Student: The target is a DUF3617 family protein from Hyphomicrobiales, with this sequence: MKLIGSAILIATLMTAISGQAQSAETGGSIFGTWKGKYAESCKAVRNETTEDFLVIGKKTVKRYEGNCAITKHTSKGASHIIQFLCETEGETVRDSLNITQLNANKISIAGAGEYERCK

The starting minibinder is: NDSDRQEALFFARIINRAAEEGRILPDEKEYALNVMEDLLRELGAEGTLEELIQQLQAAGEEDNREIVENIAEIYQILQ

In silico complex, binder last:
Amino acid sequence: MKLIGSAILIATLMTAISGQAQSAETGGSIFGTWKGKYAESCKAVRNETTEDFLVIGKKTVKRYEGNCAITKHTSKGASHIIQFLCETEGETVRDSLNITQLNANKISIAGAGEYERCK
Amino acid sequence: NDSDRQEALFFARIINRAAEEGRILPDEKEYALNVMEDLLRELGAEGTLEELIQQLQAAGEEDNREIVENIAEIYQILQ
């Protein structure tokens, strides 16, 4: 008898466990409100006086251009790909974010640069 | 009135429209169904997605009606 189950246990490579308890205090979570480098402050993000922000939730992404429904979230280590559908004036437009978690309070988004967490 | 409820309703409406239009990709179906299952569990039901839908439809809570109806339609389209 050959033990085939050992290869299956490599599924523990899914150590990018976003559901591992609440957000880990170290390692971080991509969920939250994020300020881009062109926003002057997180106060400006909260007051909606800047366009350079993201709100990443479990079900939705909020951007200046509008709100989006997440259709898939793939993660591996610090790397995340979020696919989503945005509604703008009755049309749905598909888009995605390629995110690298740099630490608990900083992410890098391919093509857009670094974002800082607003607390 | 709850911001969490509005987010859930927005999600359910968009996914329902996308499902009707054939825009939910095959590799997105399981993820979307899992999110809908989690949504319905947050409304206080237990079981499989189909059981959650049935329980919440039977409960008839007005505040949940549109969310549950959208999810039921998505389930019928995607299964």

Tutor: Every structure and binding outcome here comes from prediction, and none is measured.

Student: The first candidate is I24V. The binder's I24 sits in a loop and only grazes the target's L85. What happens when it shrinks?

Tutor: The predicted effect is neutral, so the starting design remains the parent, the running best on which each edit is made. V24 has no lasting target contact, and the binder's R23 loses a hydrogen bond to the target's T92. Neither contact appears to contribute much.

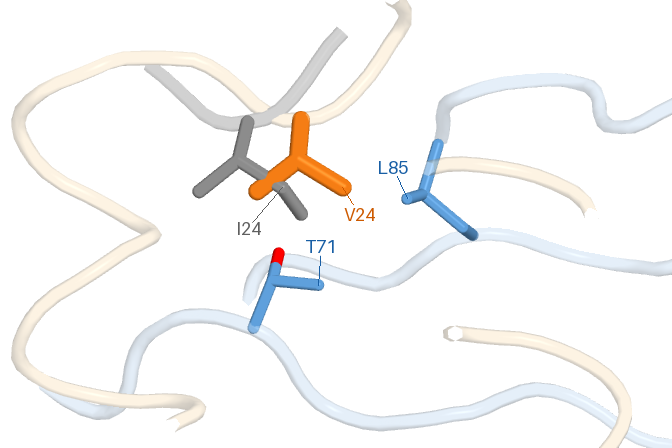
The binder's I24V edit is shown near target T71 and L85, with the old side chain gray, the new one orange and target residues blue. Only one of the repeated predictions is pictured each time, with dashes for its possible hydrogen bonds; only those that persist from model to model count as bonds in the text.

Student: In the binder's helix 2, E28 rests against target T71, hydrogen-bonds to it and forms a salt bridge with target R94. How does E28L fare?

Tutor: It is predicted to destabilize the complex severely and is dropped. No reliable binding arrangement emerges, so there are no new contacts to describe. Leucine has neither a charge nor a side-chain hydrogen-bond acceptor, which suggests that glutamate's polar interactions matter.

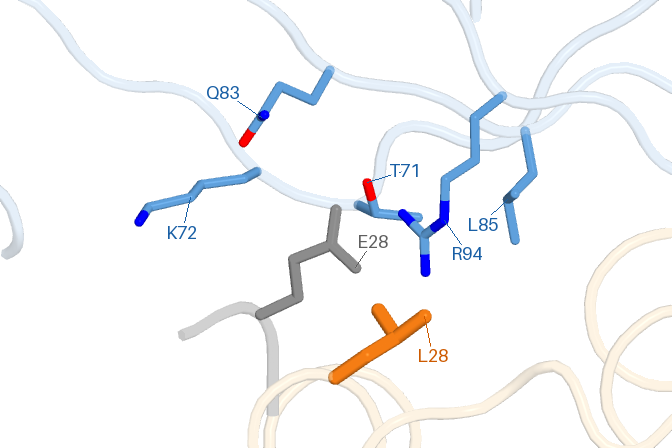
E28L is shown with target T71, K72, Q83, L85 and R94.

Student: What about R23M? This binder loop arginine hydrogen-bonds to the side chain and backbone of target T92, while its own backbone bonds to target R94.

Tutor: This candidate outperforms the parent in silico and takes its place. M23 lies against T92 and keeps the backbone bond to R94. Methionine may suit the threonine's methyl group, and removing a positive charge near R94 may also help.

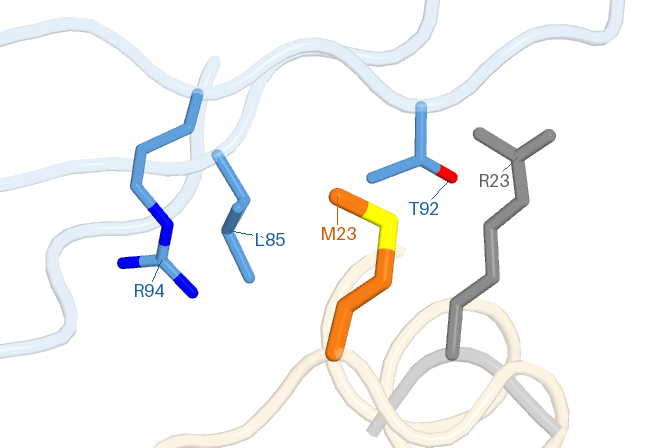
R23M appears beside target L85, T92 and R94.

Student: The binder's V35, in helix 2, sits against target K59. What does V35Y do?

Tutor: The predicted effect is strongly negative, and valine stays. Y35 still touches K59, so the contacts alone don't explain the result. The aromatic ring may simply be too bulky for this site.

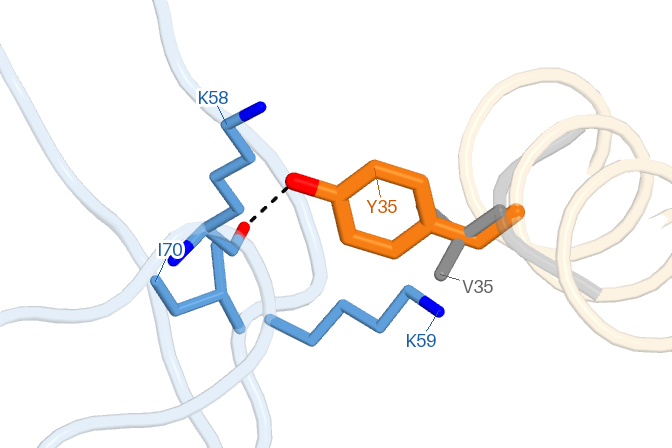
V35Y is drawn with target K58, K59 and I70.

Student: In the binder's helix 1, R17 makes a salt bridge with target E87. How does R17K compare?

Tutor: It performs about as well as the parent in silico and isn't adopted. K17 leans on E87 without the salt bridge and hydrogen-bonds to the backbone of target G90. Another long, positive side chain seems to be an adequate substitute.

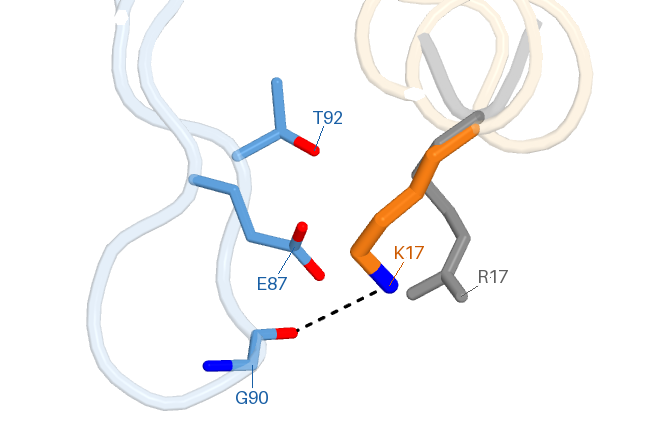
Target E87, G90 and T92 are shown around R17K.

Student: Further along that helix, E21 hydrogen-bonds to target T92. What if E21Q removes its charge?

Tutor: Predicted stability is essentially unchanged, so the parent keeps glutamate. Q21 also hydrogen-bonds to T92. An amide can partner a hydroxyl much as a carboxylate does, so the charge is probably dispensable.

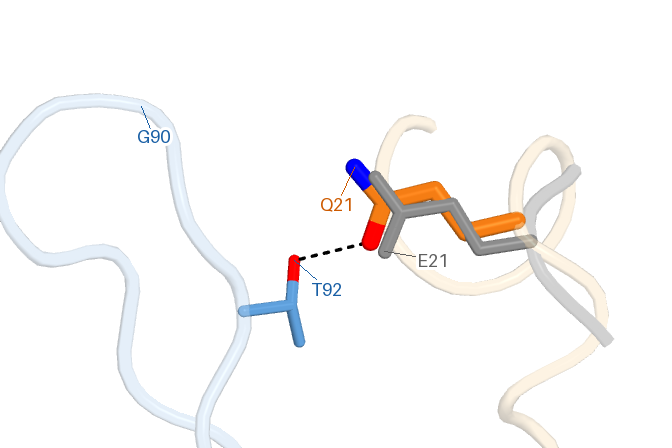
E21Q is shown with target G90 and T92.

Student: Back in the binder's loop, I24 has only its glancing contact with target L85. What comes of I24F?

Tutor: That candidate underperforms badly in silico and is set aside. F24 still only brushes L85, leaving no clear explanation in the contacts. Since valine is tolerated, the position may accept a compact branched side chain but lack room for a ring.

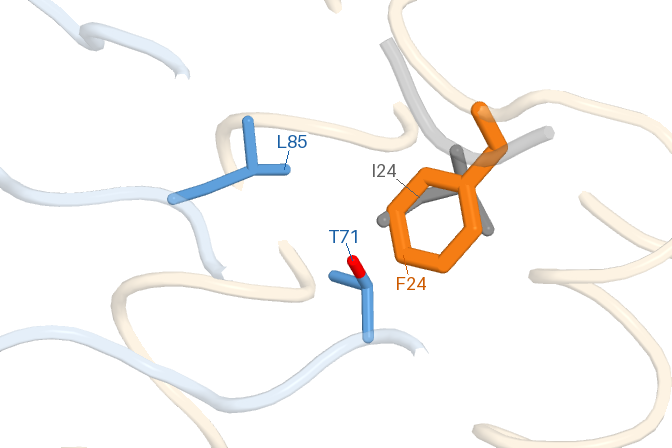
I24F appears with target T71 and L85.

Student: V35I adds a carbon to the binder valine that meets target K59. What is the effect?

Tutor: It is neutral in the predictions, and V35 remains. I35 keeps the K59 contact. Elsewhere, binder F10 gains contact with target T60 and C68, and binder E28 hydrogen-bonds to target Q83. Binder E7, however, loses its packing against K59 and its hydrogen bonds to the backbone of K59 and T60. These shifts may offset one another.

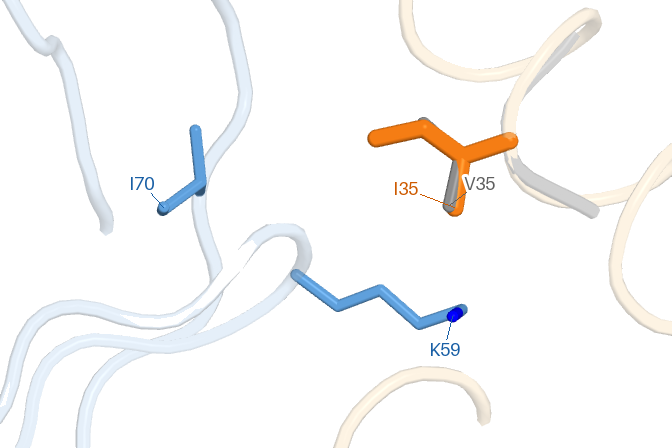
V35I is drawn beside target K59 and I70.

Student: Its neighbor in helix 2, N34, has no consistent contact with the target. How does N34W do?

Tutor: It is predicted to destabilize the complex and isn't kept. W34 finds no steady partner either. Binder F10 picks up target T60 and C68, and binder D27 settles against target K72, while binder E7 loses the same contacts as with V35I. Because those losses accompany a neutral result there, they don't explain this one. A large hydrophobic ring with no partner may be a liability in itself.

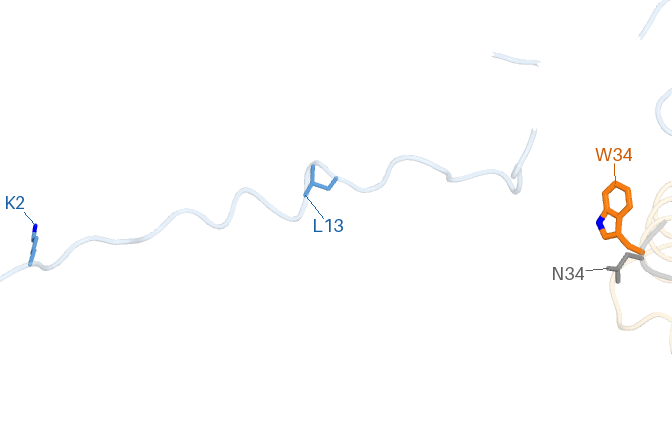
N34W is shown with target K2 and L13.

Student: In the parent, F10 of helix 1 lies against target N67. What happens with F10I?

Tutor: The predicted effect is positive, and this becomes the parent, carrying both R23M and F10I. I10 touches target T60 as well as N67. A shorter, branched side chain probably fits these strand residues better than a flat ring does.

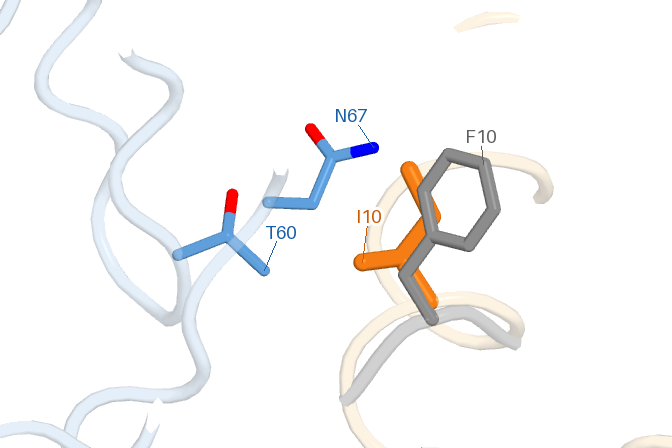
Target T60 and N67 are drawn beside F10I.

Student: The binder's loop residue L25 rests on target R94. What does L25D bring?

Tutor: There is no appreciable change in silico, so leucine stays. D25 forms a salt bridge with R94 in place of the packing. The attraction may only just repay the lost nonpolar contact and the cost of pulling water away from the charges.

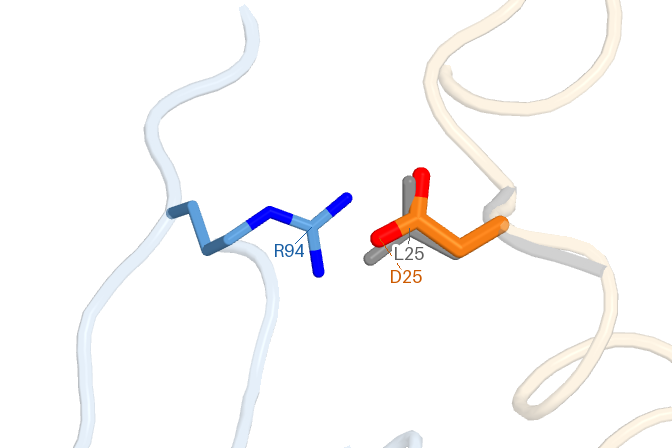
L25D is shown next to target R94.

Student: E28Y puts a hydroxyl-bearing ring where the binder's glutamate engages target T71 and R94. How does that turn out?

Tutor: It underperforms the parent by a wide margin in silico, and E28 is retained. Y28 lies against target T71 and K72 and hydrogen-bonds to target Q83, but the T71 hydrogen bond and R94 salt bridge are gone. Together with E28L, this suggests that the site needs the carboxylate, and that other contacts don't readily compensate.

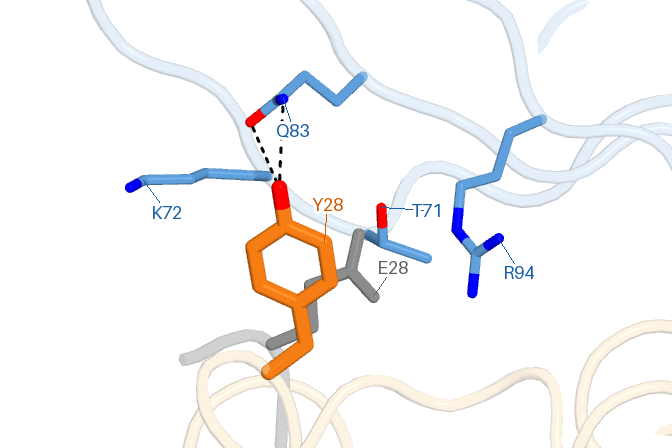
E28Y appears among target T71, K72, Q83 and R94.

Student: In the parent's helix 2, Y31 lies across target I70, T71 and K72. What about Y31N?

Tutor: The candidate is about level with the parent in silico and isn't carried forward. N31 gives up the ring's packing and hydrogen-bonds to the backbone of T71. That bond may make up for the smaller contact surface.

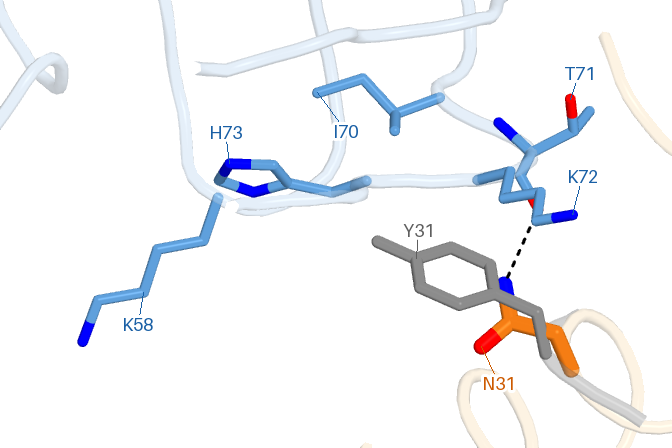
Y31N is drawn with target K58, I70, T71, K72 and H73.

Student: E21N shortens and neutralizes the binder side chain that hydrogen-bonds to target T92. Does that matter?

Tutor: The predicted effect is negligible, and the parent stands. N21 only skims T92. Binder R17 also loses a hydrogen bond to the backbone of target G90, while binder Y31 gains contact with target H73. The bond from position 21 therefore looks optional.

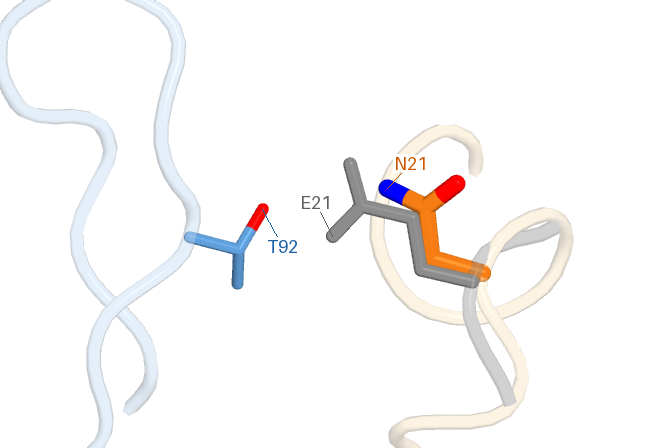
E21N is shown beside target T92.

Student: The binder's L39, in helix 2, touches target K59. What follows from L39I?

Tutor: The edit is predicted to stabilize the complex, so it joins R23M and F10I in the parent. I39 still meets K59, and binder Y31 gains contact with target H73. That gain also appears with the neutral E21N, so it is unlikely to be the whole reason. Branching closer to the backbone may improve how helix 2 sits against the lysine.

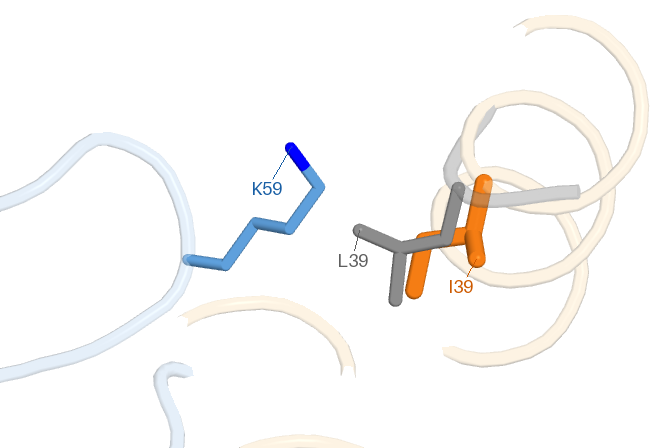
L39I appears with target K59.

Student: How does L25Y fare, replacing the binder loop leucine that leans on target R94?

Tutor: It roughly matches the parent in silico, and L25 stays. Y25 both lies against R94 and hydrogen-bonds to it. Leucine, aspartate and tyrosine fare alike, which suggests a permissive position with several ways to engage the arginine.

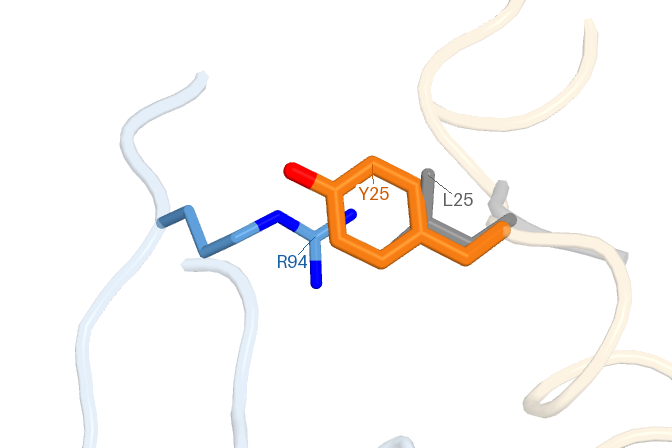
Target R94 is drawn next to L25Y.

Student: The binder's I10 contacts target T60 and N67. What happens when I10T makes it smaller and more polar?

Tutor: Predicted stability hardly moves, and isoleucine is kept. T10 touches the same residues. Threonine and isoleucine both branch at the beta carbon, unlike phenylalanine, so shape may count for more than hydrophobicity here.

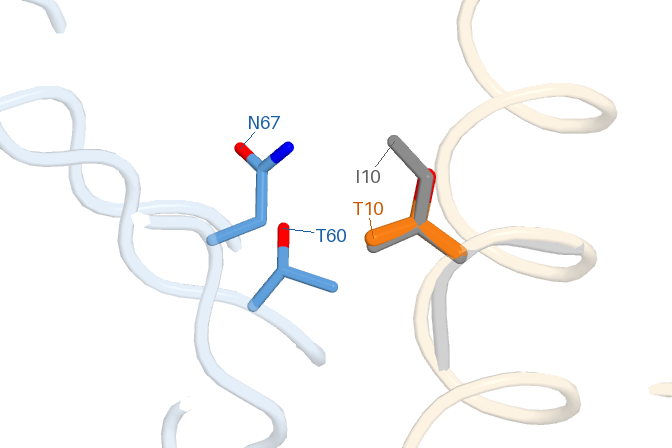
I10T is shown with target T60 and N67.

Student: And V35T, which swaps a methyl for a hydroxyl where the binder's valine meets target K59?

Tutor: The predicted effect is neutral, leaving the parent as it is. T35 maintains the K59 contact. Valine, isoleucine and threonine all serve while tyrosine does much worse, consistent with a site that favors compact side chains.

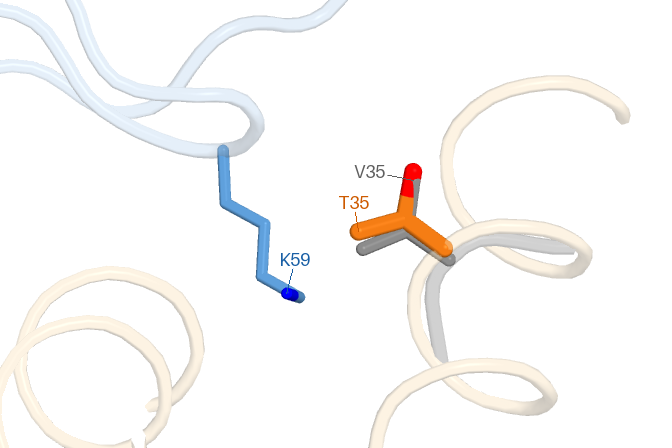
V35T is drawn beside target K59.

Student: Which design ranks best overall?

Tutor: The one carrying R23M, F10I and L39I. It greatly outperforms the starting design in silico, and its interface is predicted with confidence. Its sequence is: NDSDRQEALIFARIINRAAEEGMILPDEKEYALNVMEDILRELGAEGTLEELIQQLQAAGEEDNREIVENIAEIYQILQ

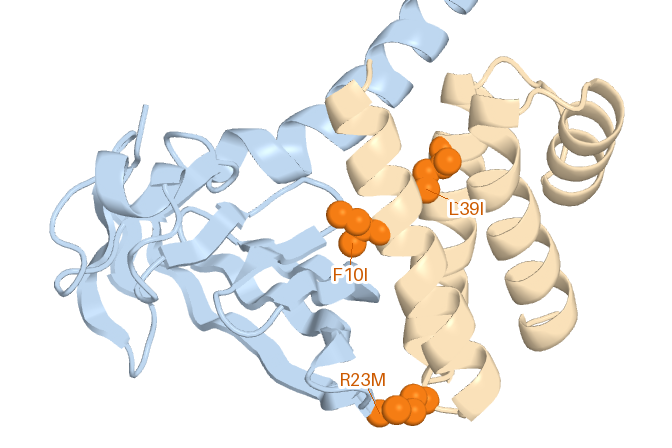
The whole final complex is shown with the target pale blue, the binder pale orange and the side chains changed by F10I, R23M and L39I as orange spheres.

Student: So what does this target want from a binder?

Tutor: The predictions favor two helices and their connecting loop laid against a site made mostly of strands. The clearest preference is for glutamate at binder position 28, hydrogen-bonding to target T71 and pairing with target R94.

On helix 1, they favor a beta-branched residue at position 10, against target T60 and N67. Binder F11, I14 and I15 cover target A69 and its surroundings, and binder E7 hydrogen-bonds to the target backbone from K58 to T60, although no candidate tests those positions. Either arginine or lysine serves at binder position 17, facing target E87.

In the binder's loop, methionine is favored over arginine at 23, beside target T92. On helix 2, a compact residue at 35 and isoleucine at 39 suit target K59, while binder D27, also untested, pairs with target K72. Binder positions 21, 25 and 31 accept the alternatives tried without a predicted gain.

The predictions argue against giving up the binder's carboxylate at 28, and against placing large aromatic side chains at 24, 34 or 35.